# A nanobody against a YueH family protein, change by change

The target is a YueH family protein from the Terrabacteria group: MKIREYTEGTYAFQVYFQRLNDTMLIAIPDQFWSVEVAIDLTRSEINDTLLMQFFTFNDEEEAQKLANVVTNWFETILKEND

The starting binder is a nanobody (VHH): QWQLVESGGGLVQAGGSLRLSCTASGFTFPLENVAWYRQTAGNEREWVAFITLEGKTLYAKSVKGRFTISRDNAKNTVYLQMNSLKPEDTAVYYCATLVEDGRTGVVYIYWGQGTPVTVSS

Predicted complex (target, then binder):
Amino acid sequence: MKIREYTEGTYAFQVYFQRLNDTMLIAIPDQFWSVEVAIDLTRSEINDTLLMQFFTFNDEEEAQKLANVVTNWFETILKEND
Amino acid sequence: QWQLVESGGGLVQAGGSLRLSCTASGFTFPLENVAWYRQTAGNEREWVAFITLEGKTLYAKSVKGRFTISRDNAKNTVYLQMNSLKPEDTAVYYCATLVEDGRTGVVYIYWGQGTPVTVSS
């Protein structure tokens, strides 16, 4: 399990990543949110999926920022696991 | 299971308009969150617009102000109104729904068959 901290000004929360067989579990417990995302998606598909998910509970600007950051972490973590 | 059917594509001159429709068929669940994508030959699918079940909308920068996504939940249909069309809007347009599997939590993207749009100069 990998953990990254998202920070925006004075607020922060933890983002959890767990590789399963062919998915990545991503969880944000402070937002009561989690999803499994297929690891065979392209970067743009991952980013779009996360943006759309985050847009359901964030405004557009925050959703875009969070999606960009989490997509980068997703790809970095995936590369670390062989 | 879900089947998505796009319609409304065709040939149109630059500056013209088209309205695409996306309807779910087969096993009847209401459409939830729906996106439009488009694809040109040899390229990845490009996200265009997104609408939540509640009606919140989000657009790619390239189409903002020209395209409008809307929904009619009574008809289980999502629309993409495309105005001020340009040759670079030429693509196959796909609707997609993001579905979370309640058993596993995995988000699946369900794609339609696509509807071709050609914008001529």

The site has a helical part and a strand part. On the target's helical face, Met52 lies against the binder's Ala35, Tyr37, Trp47 and Phe50, while Phe55 meets the binder's Phe50, Thr52, Lys56 and Leu58. Along the strand, target Val35 and Glu36 receive Val107 and Val106 of CDR3, the third binding loop. Numbering is sequential along each chain and follows no antibody scheme.

Every structure here is computed rather than measured, as is every verdict on binding. Each mutant is built on and compared with the current lead, the best design so far.

## The strand edge and the helical face

The first mutant carries T104S and V106I in CDR3, and is predicted to be about on par with the current lead. Ile106 keeps valine's packing on target Glu36 and, being a carbon larger, also reaches Thr23. Ser104 grazes Glu36, where threonine had no stable partner. These additions seem to count for little, and neither is kept.

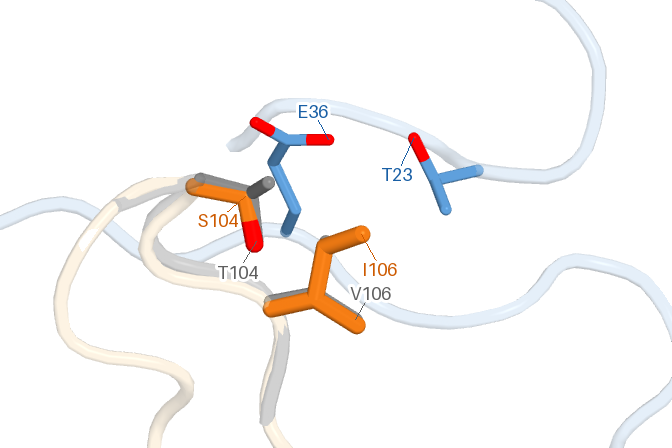
V106I and T104S beside target Thr23 and Glu36, with old side chains in gray, new ones in orange and target residues in blue. In every panel, a dashed line is a polar contact in that particular model; the text follows the consensus of the predictions, so the two can differ.

With Y59N and V106I, predicted binding is essentially unaffected. Ile106 again adds target Thr23 to its Glu36 contact. Position 59, in CDR2, makes no lasting contact as tyrosine or asparagine, which may be why its ring is dispensable.

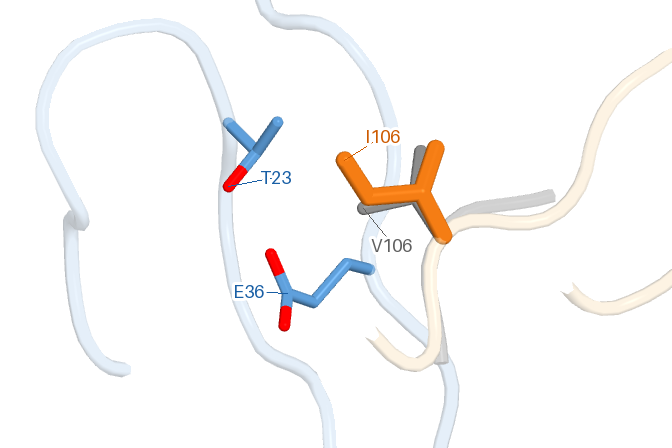
V106I beside target Thr23 and Glu36.

In the presence of A35M in CDR1 and E100S in CDR3, modelled binding appears diminished. The mutant cannot be placed reliably, so we have only the old contacts to reason from. Ala35 sits against target Met52, whereas Glu100 has no steady partner. Methionine may crowd a space that suits a methyl group, though it is not tested alone.

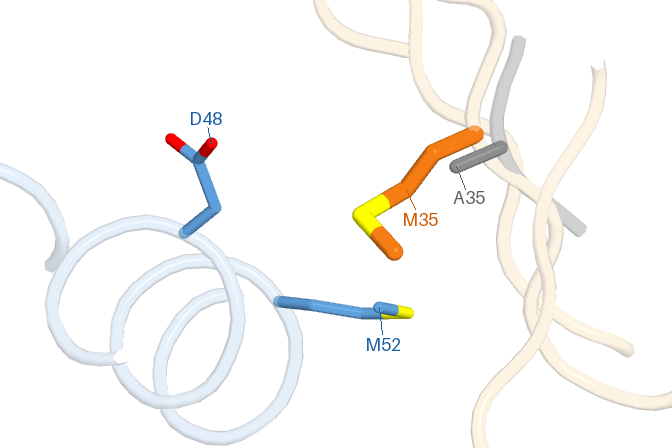
A35M with target Asp48 and Met52.

According to the prediction, the mutant with K56L, L98I and E100N binds worse than the current lead. Its pose is uncertain. Of the original residues, only Lys56 in CDR2 steadily engages the target, packing on Phe55 and hydrogen-bonding to its backbone. A leucine side chain cannot donate a hydrogen bond, a plausible cost, although the CDR3 changes may contribute.

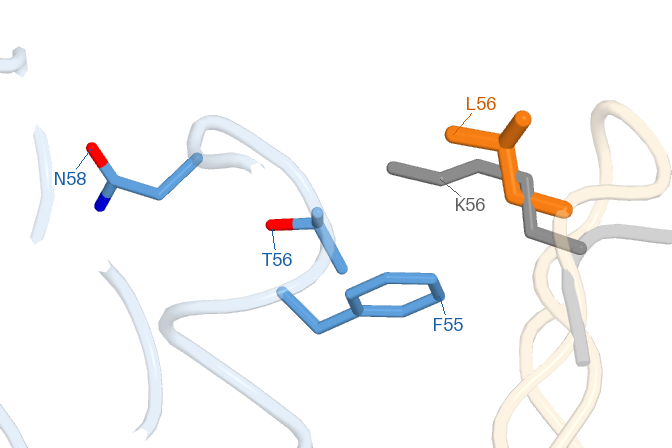
K56L with target Phe55, Thr56 and Asn58.

Together, P30I and T57Q push predicted binding neither up nor down. Position 30 in CDR1 has no regular contact before or after, and Gln57 in CDR2 only brushes target Phe55, as threonine did. Both appear peripheral, and the starting design remains the current lead.

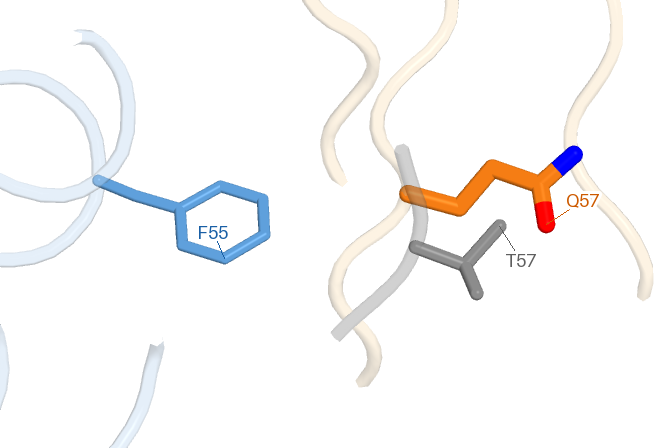
T57Q beside target Phe55.

For Y59K with V106I, the computed verdict is no real change in binding. Lys59 finds no steady partner despite its positive charge, and Ile106 once more covers target Thr23 and Glu36. An added contact need not make a better design.

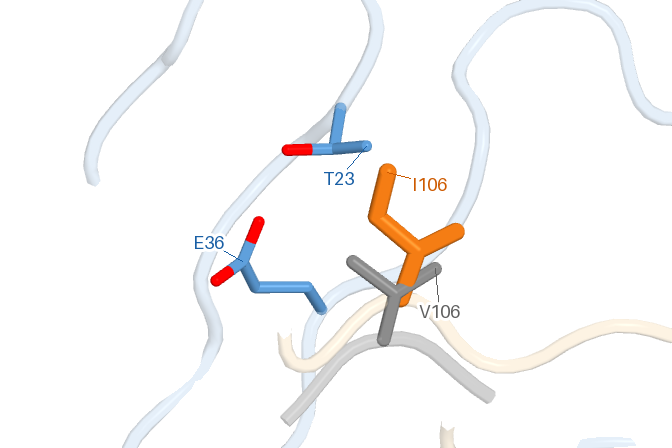
V106I with target Thr23 and Glu36.

Putting F50W, V106L and V107I in the binder likely makes it poorer than the current lead, by prediction. No dependable pose emerges. Originally, Phe50 spans target Met52 and Phe55, Val106 rests on Glu36, and Val107 lies on Val35 while pairing backbone to backbone with Glu36. Each change stays hydrophobic but adds bulk, so a shape mismatch somewhere is a reasonable guess.

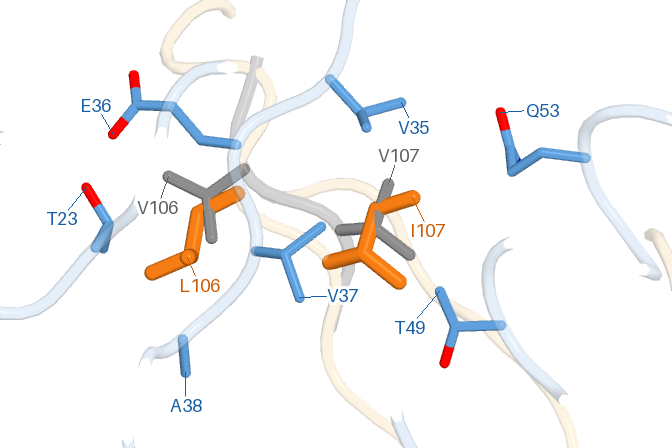
V107I and V106L among target residues including Thr23, Val35, Glu36 and Val37.

As for E100S, V106Y and V107M, expected binding holds about level. Tyr106 trades target Glu36 for Thr23, and Met107 keeps Val35 but loses the backbone hydrogen bond to Glu36. Position 100 remains unengaged. Perhaps the larger side chains offset the lost bond. That E100S is tolerated here also points suspicion toward A35M in the earlier pair.

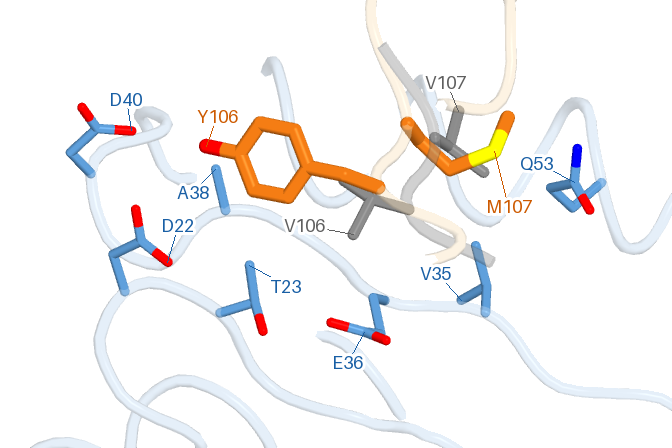
V107M and V106Y near target Thr23, Val35, Glu36 and their neighbours.

With A35E, Y59L and L98V present, computed binding appears weaker. The model settles on no trustworthy placement. Tyr59 and Leu98 have no firm contacts to lose, but Ala35 lies against target Met52. Glutamate would bring bulk and charge to that nonpolar contact, near the target's acidic Asp48. Both larger residues tried at 35 thus accompany a decline.

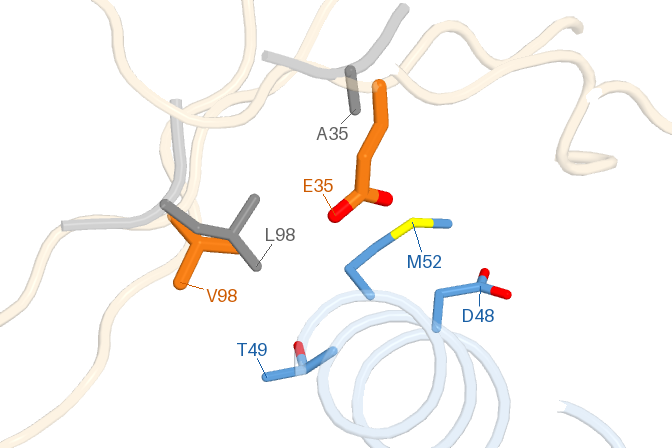
A35E and L98V with target Asp48, Thr49 and Met52.

The prediction has the T52W, T104Y and V106K mutant binding much like the current lead. Trp52 extends threonine's contact with target Phe55 to Thr56, and Tyr104 newly skims Glu36. Lys106 keeps Glu36, adds Thr23 and forms a salt bridge with Asp22.

The pose also shifts. Binder Trp47 gains target Phe55 and Glu60, and binder Ile109 gains Asp48, but framework Tyr37 leaves Met52 and framework Glu44 leaves Thr42 and Ser44. Gains and losses may cancel, and nothing is carried forward.

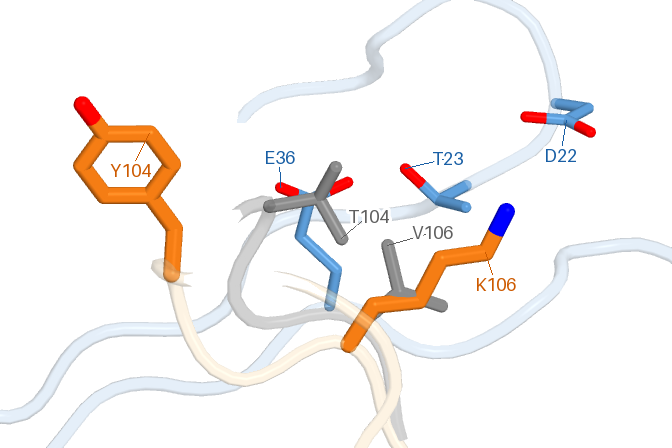
V106K and T104Y with target Asp22, Thr23 and Glu36.

Combined, F50I, K56F and V106N push predicted binding sharply downward. The new contacts cannot be read with confidence, but chemistry suggests several costs. Isoleucine removes the ring spanning target Met52 and Phe55, phenylalanine lacks lysine's hydrogen-bonding amine, and asparagine puts a polar group where valine rested on Glu36. Their shares cannot be separated.

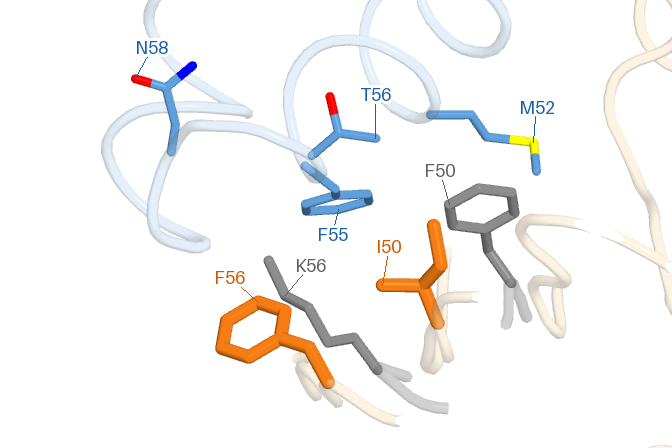
F50I and K56F facing target Met52, Phe55, Thr56 and Asn58.

## CDR1 and the CDR3 loop

For P30I, L31P and V107T, the predicted direction is strongly upward, and this mutant becomes the current lead. Neither CDR1 position holds the target before or after. Thr107 retains valine's packing on target Val35 and its backbone bond with Glu36. Elsewhere, binder Val106 gains Val37 and Ile109 gains Asp48, while binder Tyr37 and Trp47 release Met52 and Glu44 releases Thr42.

Threonine has valine's branched, strand-friendly shape, with a hydroxyl that might suit the nearby polar Thr49 and Gln53 of the target. That is conjecture: the contacts do not explain so large a gain, and no change is isolated.

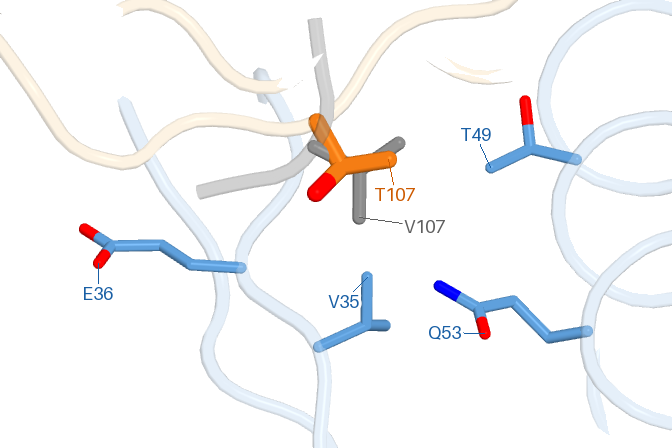
V107T with target Val35, Glu36, Thr49 and Gln53.

Adding V106E, T107R and I109R gives what is predicted to be a far poorer binder than the current lead. The pose moves, and these positions lose their hold on target Val35, Glu36, Val37 and Asp48. Binder Ala35, Tyr37 and Leu98 also part from Met52, Asp48 and Thr49, respectively. Long charged side chains probably fit badly where compact ones packed, and Glu106 may be repelled by target Glu36.

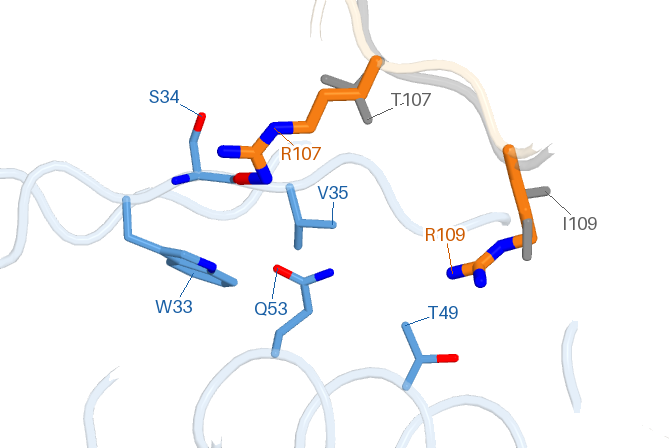
T107R and I109R, with the old binder laid onto the new pose, near target Trp33, Ser34, Val35, Thr49 and Gln53.

With P31L and G102P, predicted binding improves, and both pass into the current lead. Neither position has a steady target contact in either form, so contacts offer no explanation. Proline restricts the backbone and might hold CDR3 in a useful shape, or restoring the original Leu31 might help CDR1. Either way, the design can keep its advantage without Pro31.

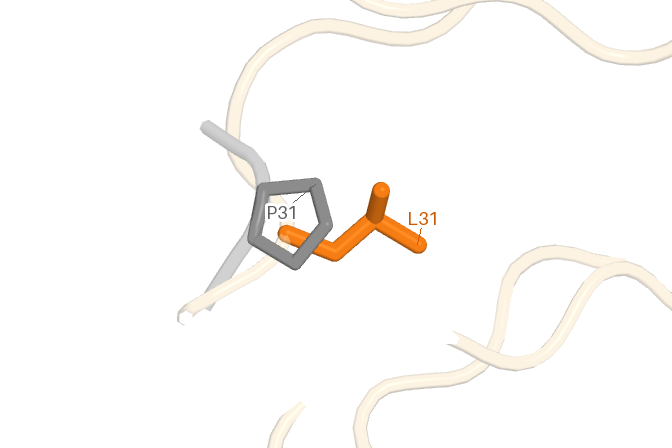
P31L, with no target residue close enough to be drawn.

In the presence of G105K and T107M, modelled binding appears reduced. Lys105 brushes target Glu36 as glycine did, Met107 preserves both the Val35 packing and the backbone bond, and binder Lys64 even gains a salt bridge to target Glu60. The contacts therefore leave the decline unexplained. Methionine was tolerated in place of valine earlier, so the cost may lie in losing threonine's hydroxyl or glycine's backbone freedom.

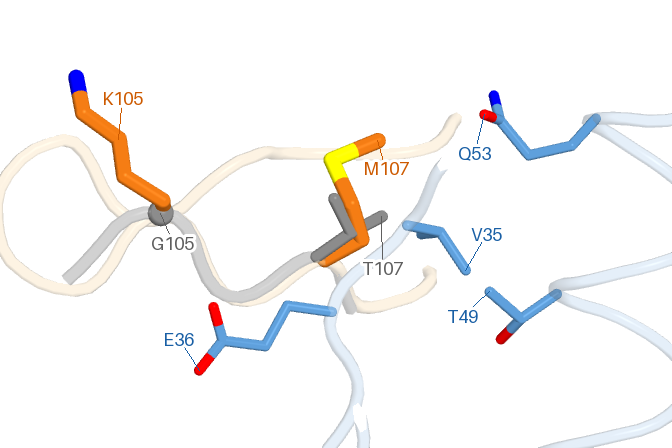
T107M and G105K with target Val35, Glu36, Thr49 and Gln53.

According to the prediction, the T104Y, G105R and T107H mutant binds far worse than the current lead. His107 loses both the packing on target Val35 and the backbone bond, and merely grazes Glu36. Tyr104 gives up a faint touch on Glu36, Arg105 retains one, and binder Val106 slips off Val37. The bulkier residues seem to pry the loop from the strand.

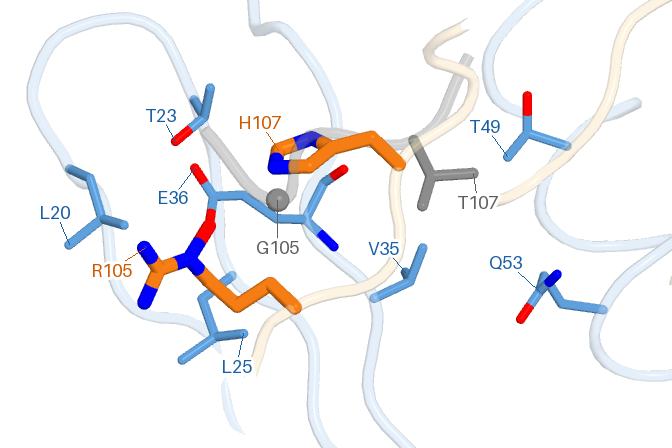
T107H and G105R amid target residues including Thr23, Val35, Glu36 and Gln53.

## Around target Met52 and the neighbouring strand

Together, F50H, L98F and V106D drive computed binding steeply downward. No convincing pose is found. In the current lead, Phe50 covers target Met52, Phe55 and Thr56, Leu98 fits against Thr49, Met52 and Gln53, and Val106 lies on Glu36 and Val37. Histidine is more polar than phenylalanine, Phe98 may be too large, and Asp106 brings negative charge toward Glu36. Any of these could hurt.

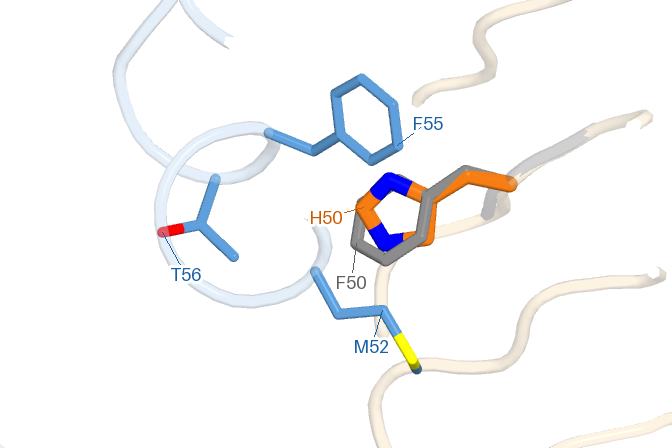
F50H, with the mutant laid onto the earlier design's pose, beside target Met52, Phe55 and Thr56.

For N33H with I109L, the forecast is a large fall in binding. Both positions actually make firmer contact. Asn33 only skimmed target Met52 and Thr56, whereas His33 settles on Thr56; Ile109 skimmed Asp48 and Thr49, whereas Leu109 presses on Met52. Binder Glu44, Lys56 and Leu58 also gain contacts with Ser44, Phe55 and Leu51, respectively. However, binder Ala35 loses Met52, and Trp47 loses Phe55 and Glu60, suggesting that the new contacts displace more valuable ones.

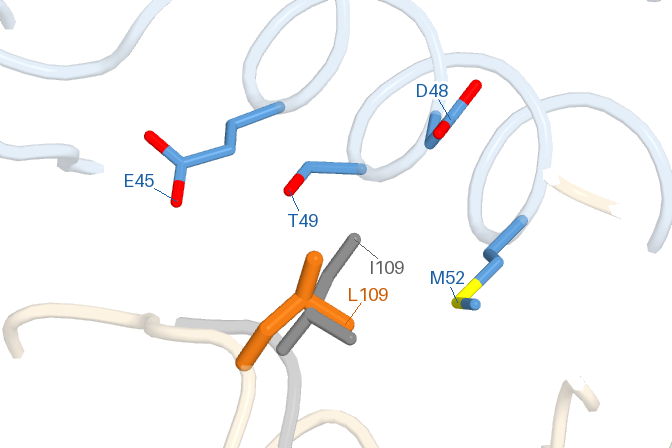
I109L with target Glu45, Asp48, Thr49 and Met52.

A96L and V106F, both in CDR3, are expected to make a much poorer binder than the current lead. Leu96 presses on target Met52, which alanine scarcely reached, while binder Phe50 loses Thr56. Phe106 leaves Glu36 and Val37 for Thr23. Tyrosine made a similar move without penalty in the starting design, so crowding at Met52 or loss of the newer Val37 contact may be responsible.

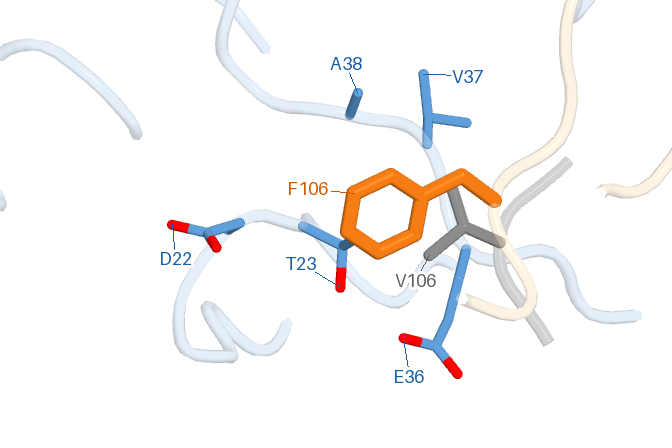
V106F with target Asp22, Thr23, Glu36, Val37 and Ala38.

## The whole interface

The best design overall carries P30I, G102P and V107T, with position 31 back to leucine. Its interface is modelled with confidence, and it is predicted to bind far better than the start.

Its sequence is: QWQLVESGGGLVQAGGSLRLSCTASGFTFILENVAWYRQTAGNEREWVAFITLEGKTLYAKSVKGRFTISRDNAKNTVYLQMNSLKPEDTAVYYCATLVEDPRTGVTYIYWGQGTPVTVSS

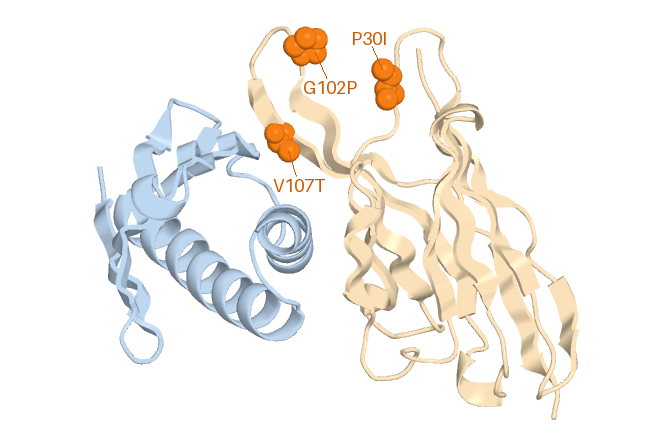
The final complex, with the target in pale blue, the binder in pale orange and side chains that differ from the start as orange spheres.

On the helical face, the predictions favor a close-fitting, mostly nonpolar surface around target Met52 and Phe55. The binder supplies a small Ala35, aromatic Trp47 and Phe50, and aliphatic Leu58 and Leu98. Hydrogen bonds border this patch, from binder Tyr37 to target Asp48 and from binder Lys56 to the backbone of Phe55 and Asn58.

Along the strand, they favor compact, branched residues: binder Val106 against target Glu36 and Val37, and binder Thr107 against Val35, with its backbone paired to Glu36. Position 106 accepts several substitutes in the starting design, though none brings a gain. Ile30 and Pro102 belong to the favored combination without steady contacts, so loop residues outside the interface deserve attention too.

The predictions disfavor extra bulk around target Met52, replacement of binder Phe50 or Lys56, acidic residues at 106, and several large or charged substitutions around Thr107. These warnings come from combined changes, so they are firmer about each patch than about any single residue.